# Antibody Fv replacements against a Gemmatimonadota eL8-family protein

An arginine on a helix, met by an aspartate and two tyrosines of the antibody's heavy chain, marks one end of the site studied here. The target is a ribosomal protein eL8/eL30/eS12/Gadd45 domain-containing protein from unclassified Gemmatimonadota, possibly a single domain of it. All structures and outcomes below are model predictions, and none has been checked by experiment.

Target sequence: MTDAVTRLLGLGLRARRVVLGVAGVRARLQRGRLACVVLAADASPRTRDKVERLALARGVPVVRGPAAERLGAGLGRAAVQAVGVADAGLARGLVASSGG

Starting Fv: VH: EVQLQESGPSLVKPSQTLSLTCSVTGDSIRYYIWSWIRKFPGNKLEYMGYIQVEGRTTYHPSLKSRISITRDTSKNQYYLQLNSVTTEDTATYYCARLSPDYWGQGTSVTVSS VL: DIVLTQSPATLSVTPGDSVSLSCRASQSVSDLLHWYQQKSHESPRLLIKYATESVSGIPSRFSGSGSGTDFTLSINSVETEDFGMYFCQQRNELPWTFGGGTKLEIK

A model of the two together, with the target as the first chain:
């Protein structure tokens, strides 16, 4: 499950279909439309509020990801707390892979 | 085309539980954000809560102690339960999807002895 | 909770008139303000999203303006099909709230 999520996000990153990091996700939510946001399981309450509130205000569902270190490792990064997914097909694949 | 249809009782006695079903066609309820809204006599609208991916819910604080929103992805339905109803819960109840917006036609519920 | 105050409560107009409906928020909601129309025996219909953005399938006579706390829905040349209730809704802060509505009626 977690490996499938990070694998799909890796494919999306290479295809320029995702944006990484809290600041990038928030900027994309304010200016563009995302199909979903993946939020690290251990995101701080402050980070969760900043990202999740804006995503829900824009009608963008939030998918629970693995811990930030695992999410980042699967994407060639140290730790990643949030990923924005612009592609609807990729977003549906992520939801299906997360069990949900 | 996405369609939503509310169903359930039109009359519920005080202190009972109001149970409504939203049946969805045209897309899977696994995706997007799905909500319940009600309209009181006098044209007052209240956002009650929503259910989103992975079954996570958020409720209006004033309803949190007696509301439950659940889903059955195999039936493509989501549900509203409102416990301990009073006459003040008399309203038209709507299910709706967010972004893009799709609304059900609404179902009128009266709470009366 | 963020309170949305709509004015006027009732607006009586003749078809062909141009009108403006007001929605004022008790605190800033940025551009996260939506306008809905509800005709008798129908579900609400989204007219304007994010304060100013058009919605596919909505006549161009409907437009929105404002940001922060003061918002306006404008209807250029009201048609008979436009009579009904109009609601604003904010999504900036939970719980999401609606205004009390403006009734647009024929006179």
């Amino acid at each position: 499950m977690t490996d499938a999520v990070t694998r799909l996000l890796g494919l999306g990153l290479r295809a320029r279909r995702v944006v990484l990091g809290v600041a990038g996700v928030r900027a994309r939510l304010q200016r563009g439309r995302l199909a979903c946001v993946v939020l690290a399981a251990d995101a701080s309450p402050r980070t969760r509020d900043k990202v999740e509130r804006l995503a829900l205000a824009r009608g963008v569902p939030v998918v629970r990801g693995p811990a930030a270190e695992r999410l980042g490792a699967g994407l060639g990064r140290a730790a990643v707390q949030a990923v924005g997914v612009a592609d609807a097909g990729l977003a549906r694949g992520l939801v299906a892979s997360s069990g949900g | 085309e996405v369609q939503l249809q509310e169903s359930g009782p039109s009359l519920v006695k005080p202190s009972q539980t109001l149970s409504l079903t939203c049946s969805v066609t045209g897309d899977s309820i696994r995706y997007y954000i799905w909500s319940w809204i009600r309209k009181f006599p006098g044209n007052k609208l209240e956002y009650m809560g929503y259910i989103q991916v992975e079954g996570r819910t958020t409720y209006h604080p004033s309803l949190k102690s007696r509301i439950s929103i659940t889903r059955d992805t195999s039936k493509n339905q989501y549900y509203l339960q409102l416990n301990s109803v009073t006459t003040e819960d008399t309203a038209t109840y709507y299910c709706a999807r967010l972004s893009p917006d799709y609304w059900g036609q609404g179902t009128s519920v009266t709470v009366s002895s | 909770d963020i309170v949305l105050t709509q004015s006027p409560a009732t607006l009586s107009v003749t078809p062909g008139d141009s009108v403006s409906l007001s929605c004022r928020a008790s605190q800033s909601v940025s551009d996260l303000l939506h306008w809905y129309q509800q005709k008798s025996h129908e579900s609400p219909r989204l007219l304007i999203k994010y304060a100013t953005e058009s919605v596919s399938g909505i006549p161009s006579r409907f437009s929105g303006s404002g940001s922060g706390t003061d918002f306006t829905l404008s209807i250029n040349s009201v048609e008979t099909e436009d009579f009904g209730m109009y609601f604003c809704q904010q999504r900036n802060e939970l719980p999401w709230t609606f205004g009390g509505g403006t009734k647009l009626e024929i006179k």

Numbering is sequential along each chain, and antibody residues are labelled heavy or light. The site includes helix residues in target E52–R58 and A91–S98, the G59–P61 loop, and the V62–R64 strand. Each mutant is compared with the parent, the best design up to that point.

## 1. Heavy I33T

Heavy I33T, in CDR-H1, gives a much lower predicted affinity. The parent's isoleucine rests against target L56, G59 and P61, whereas the mutant cannot be placed reliably on the target. Threonine is shorter and carries a hydroxyl, so it probably fits this nonpolar patch poorly.

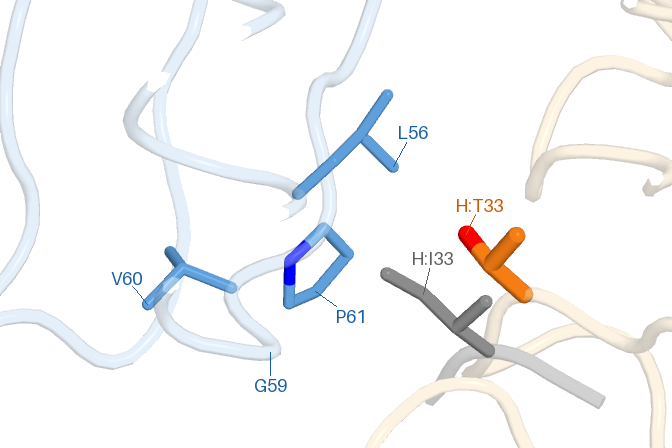
Heavy I33T beside target L56, G59 and P61, with the old side chain in gray, the new one in orange and target residues in blue. In every panel, a dashed line is a polar contact in that particular model; the description keeps to bonds found in a majority of the models.

## 2. Heavy Y32L

With heavy Y32L, also in CDR-H1, predicted affinity falls sharply. The tyrosine hydrogen-bonds to target R92, which a leucine side chain cannot do. The mutant's binding mode is uncertain, and either the hydroxyl or the ring could be what it misses.

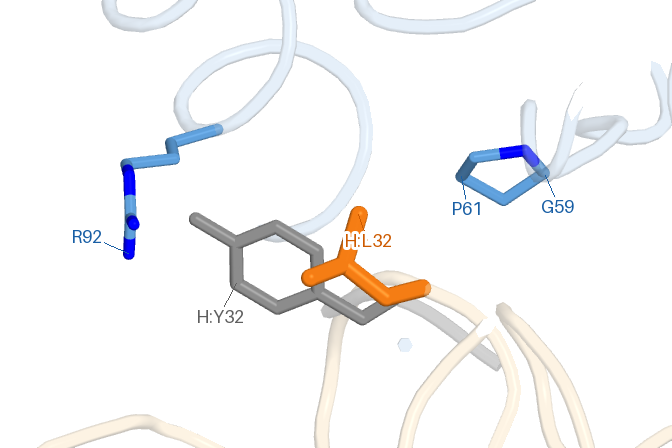
Heavy Y32L, overlaid on the parent's pose, with target G59, P61 and R92.

## 3. Heavy Y31E/R56I

Heavy Y31E/R56I alters CDR-H1 and CDR-H2 together, and predicted affinity is far lower. Heavy Y31 lies against target R92 and V95. Heavy R56 forms a salt bridge with target E52, hydrogen-bonds to the V62 backbone and rests on R64 despite their like charges. Glutamate gives up the ring and isoleucine the polar contacts. No dependable complex emerges, and the two effects cannot be separated.

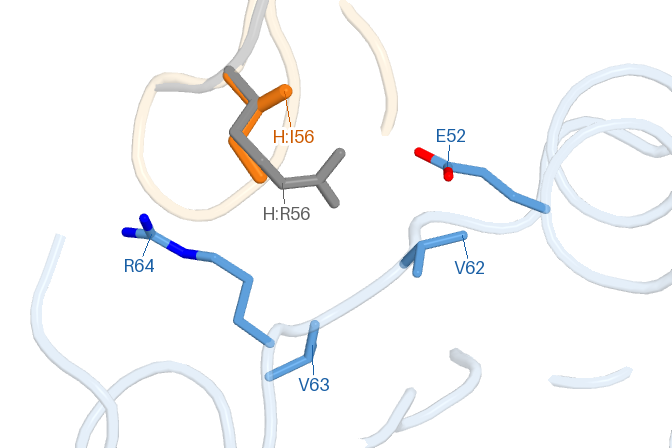
Heavy R56I with target E52, V62, V63 and R64.

## 4. Heavy I33V

Predicted affinity falls steeply with heavy I33V. Valine stays nonpolar and is just one carbon smaller, yet the mutant has no well-defined position on the target. Together with the threonine result, this suggests that covering target L56, G59 and P61 takes isoleucine's full reach.

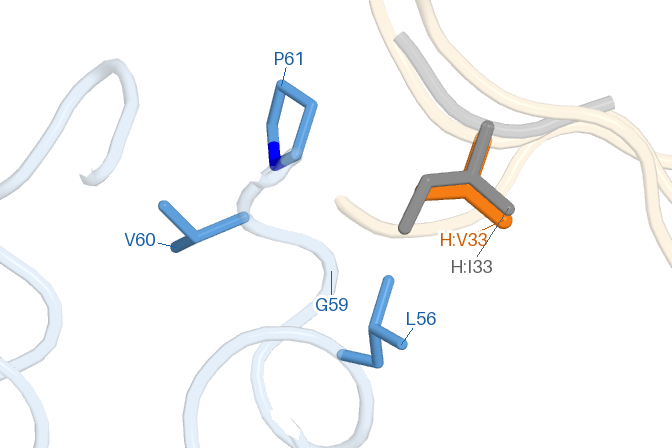
Heavy I33V with target L56, G59, V60 and P61.

## 5. Heavy Y31I/I33M

For heavy Y31I/I33M, predicted affinity is lower, though by less than in the preceding mutants. Isoleucine replaces the flat ring against target R92 and V95, and flexible methionine replaces the branched side chain over L56, G59 and P61. Nonpolar character alone appears insufficient, but the geometry is unresolved and either replacement could be responsible.

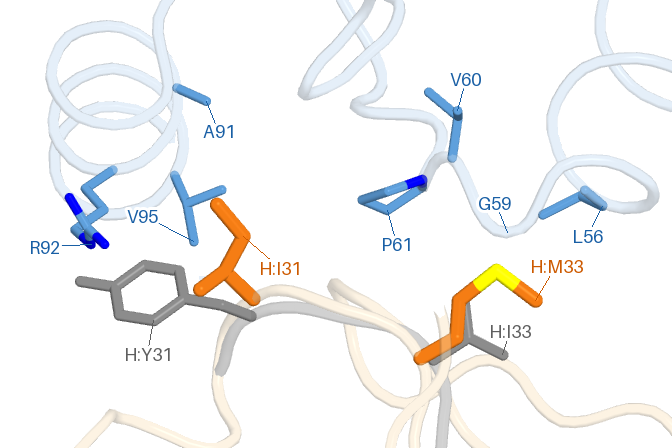
Heavy Y31I/I33M with target L56, G59, P61, A91, R92 and V95.

## 6. Heavy Y31D/light L32W

Combining heavy Y31D with light L32W, in CDR-L1, leaves predicted affinity much lower. Aspartate removes the ring beside target R92 and V95, while tryptophan adds bulk where leucine touches target A57 and R58. Crowding is possible, but without a trustworthy model of the complex it remains conjecture.

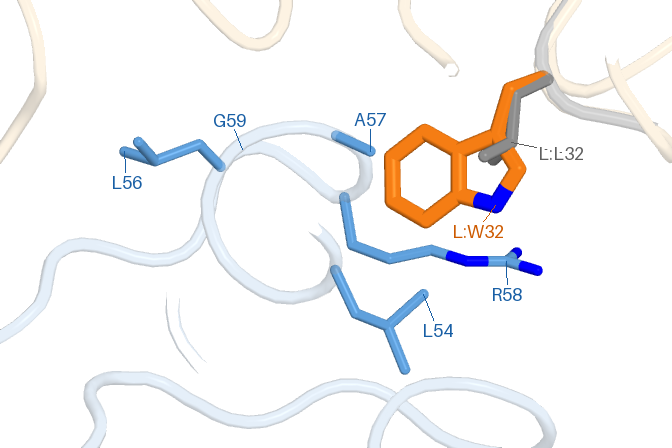
Light L32W, overlaid on the parent's pose, with target L56, A57 and R58.

## 7. Heavy Y31D

Heavy Y31D alone brings a large fall in predicted affinity. Although an acid near target R92 might seem attractive, the mutant finds no clear binding mode. The tyrosine's broad contact with R92 and V95 probably matters more than charge pairing. This replacement could account for mutant 6, leaving the effect of light L32W unknown.

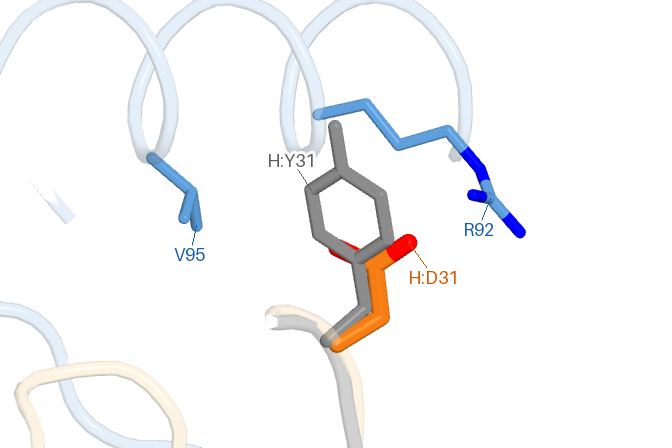
Heavy Y31D, overlaid on the parent's pose, with target R92 and V95.

## 8. Heavy Y32G/R56L

Under heavy Y32G/R56L, predicted affinity falls a long way. Glycine removes the side chain that hydrogen-bonds to target R92, and leucine cannot reproduce the arginine's bonds to target E52 and the V62 backbone. The mutant's placement is unreliable, and the loss cannot be assigned to one position.

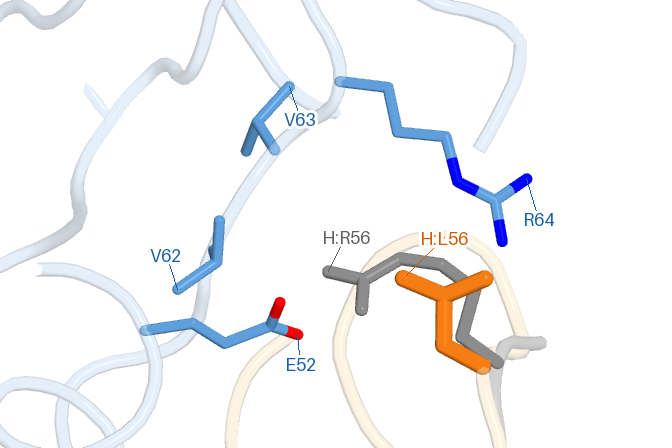
Heavy R56L, overlaid on the parent's pose, with target E52, V62 and R64.

## 9. Heavy D27N

Heavy D27N, in CDR-H1, has lower predicted affinity. The aspartate makes a salt bridge with target R92, and asparagine keeps its size but not its charge. The new contacts are uncertain, but so close a replacement points to the charge as the useful feature.

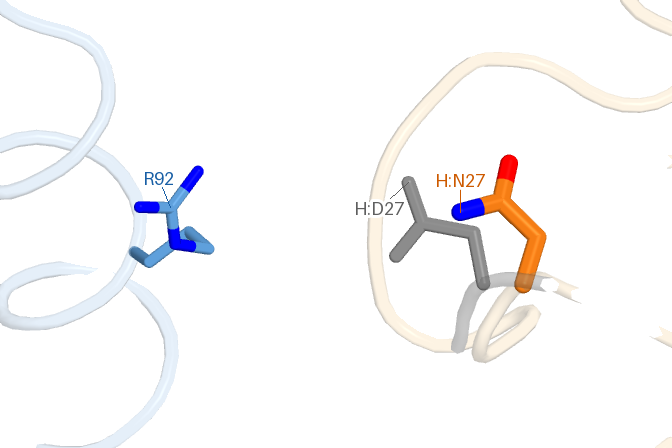
Heavy D27N with target R92.

## 10. Heavy V53A

Predicted affinity is far lower for heavy V53A, in CDR-H2. The valine touches both target P61 and V95, bridging loop and helix. Alanine is probably too short to fill that space, and the mutant yields no convincing complex.

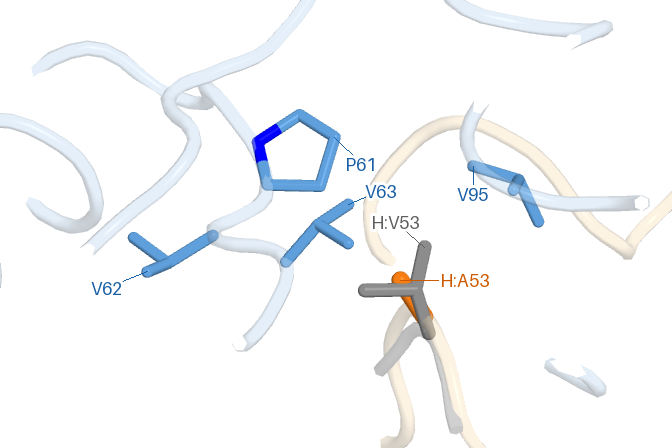
Heavy V53A with target P61, V63 and V95.

## 11. Light N92D

With light N92D, in CDR-L3, predicted affinity rises. Both asparagine and aspartate only graze target R53, so direct contacts do not explain the change. Attraction between the new negative charge and that arginine is a plausible cause. This mutant becomes the parent.

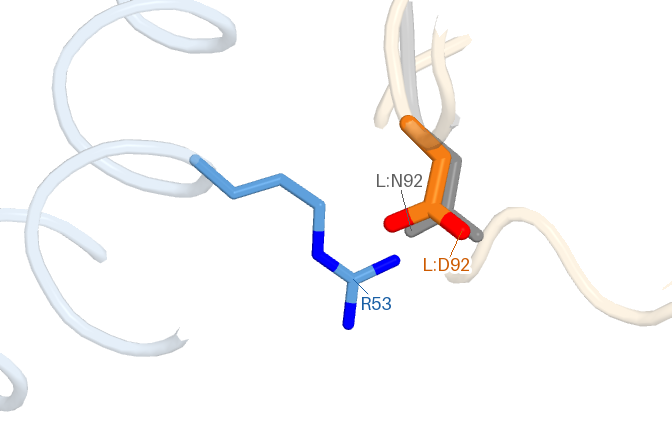
Light N92D with target R53.

## 12. Heavy Y31D/R56K

Heavy Y31D/R56K has much lower predicted affinity than the new parent. The ring against target R92 and V95 is gone, and lysine keeps a positive charge for target E52 but offers fewer hydrogen-bond donors than arginine. The complex is poorly defined. Since heavy Y31D was damaging alone, little can be concluded about lysine.

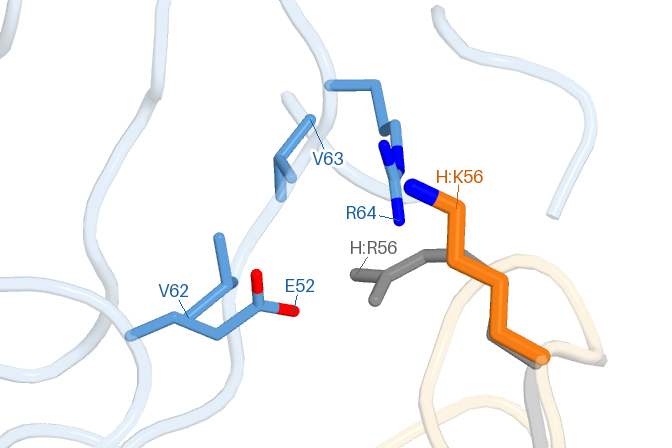
Heavy R56K, overlaid on the parent's pose, with target E52, V62 and R64.

## 13. Heavy I33D

A large fall in predicted affinity follows heavy I33D. In this parent the isoleucine contacts target L56 and G59, while the mutant has no reliable placement. Aspartate is both short and charged, and its result agrees with a need for a closely fitting nonpolar side chain.

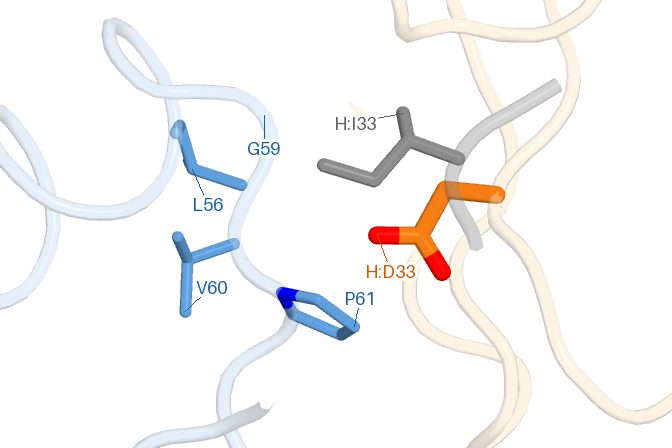
Heavy I33D, overlaid on the parent's pose, with target L56, G59 and P61.

## 14. Heavy R30D/light E93I

For heavy R30D/light E93I, in CDR-H1 and CDR-L3, predicted affinity is higher. Heavy R30 rests on target G100, whereas the aspartate merely brushes V95. Light position 93 stays at the fringe of target R53 with either side chain.

Nearby, heavy Y31 gains a hydrogen bond to the target A35 backbone and contacts with P61 and A91, while light L32 loses contact with target R58. Better seating of the tyrosine may explain the gain, but neither replacement is isolated. Both are carried forward.

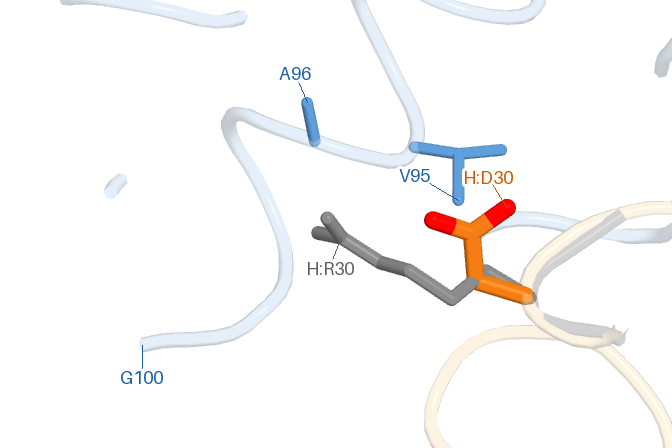
Heavy R30D with target V95, A96 and G100.

## 15. Light R91K

Predicted affinity falls with light R91K, in CDR-L3. The arginine makes only marginal contact with target A57 in this parent, and lysine lies against it more fully. The charge is unchanged, and the contacts do not account for the loss. The parent keeps arginine.

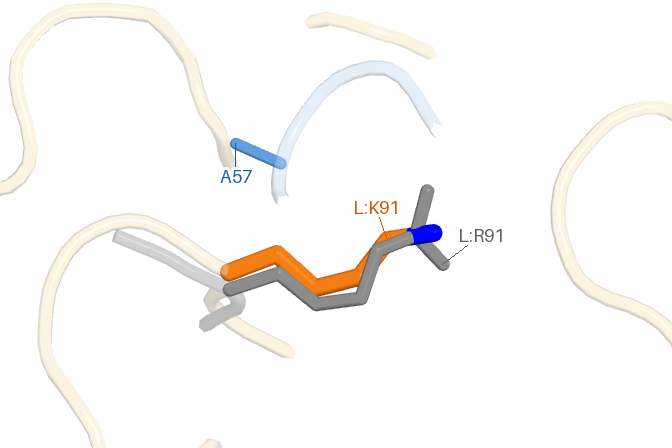
Light R91K with target A57.

## 16. Heavy E54Q

Heavy E54Q, in CDR-H2, gives higher predicted affinity. Glutamate and glutamine both lie against target V63, R64 and S98, and both hydrogen-bond to S98 and the R64 backbone. The unchanged contacts leave the gain unexplained, although a neutral amide may be easier to shield from water than a carboxylate. The replacement is kept.

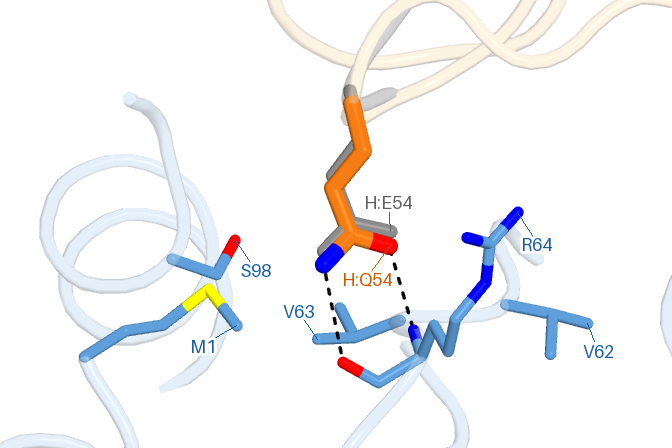
Heavy E54Q with target V63, R64 and S98.

## Final design

The best design is mutant 16, which carries heavy R30D/E54Q and light N92D/E93I. Its predicted affinity is far higher than that of the starting Fv, and its interface is modelled with confidence. In this complex, light D92 forms a salt bridge and a backbone hydrogen bond with target R53.

Final Fv: VH: EVQLQESGPSLVKPSQTLSLTCSVTGDSIDYYIWSWIRKFPGNKLEYMGYIQVQGRTTYHPSLKSRISITRDTSKNQYYLQLNSVTTEDTATYYCARLSPDYWGQGTSVTVSS VL: DIVLTQSPATLSVTPGDSVSLSCRASQSVSDLLHWYQQKSHESPRLLIKYATESVSGIPSRFSGSGSGTDFTLSINSVETEDFGMYFCQQRDILPWTFGGGTKLEIK

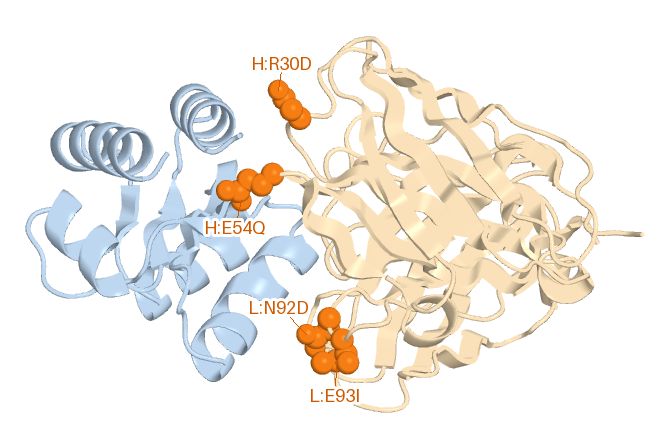
The final complex, with the target in pale blue, the Fv in pale orange and side chains that differ from the start as orange spheres.

## What the target wants from a binder

The predictions favor close nonpolar packing around target L56, G59, P61 and V95, supplied by isoleucine at heavy 33, valine at heavy 53 and tyrosine at heavy 31. Around target R92, they favor an acid at heavy 27 and a hydrogen-bonding tyrosine at heavy 32. They also prefer aspartate at light 92 facing target R53, glutamine at heavy 54 beside the target strand, and arginine over lysine at light 91.

Heavy D30 and light I93 are supported only as a pair. Heavy R56 bonds to target E52 and V62, but is never varied alone. Light D31 and Y50 hold target R58, heavy Y50 and light W96 cover target L56, and heavy Q52 bonds to the target V62 backbone, though these positions are untested.

The models argue against shrinking heavy I33 or V53, replacing heavy Y32 with leucine, neutralizing heavy D27, or putting aspartate at heavy 31 or 33. Although the site is rich in arginine, an added acid is not expected to compensate for lost packing.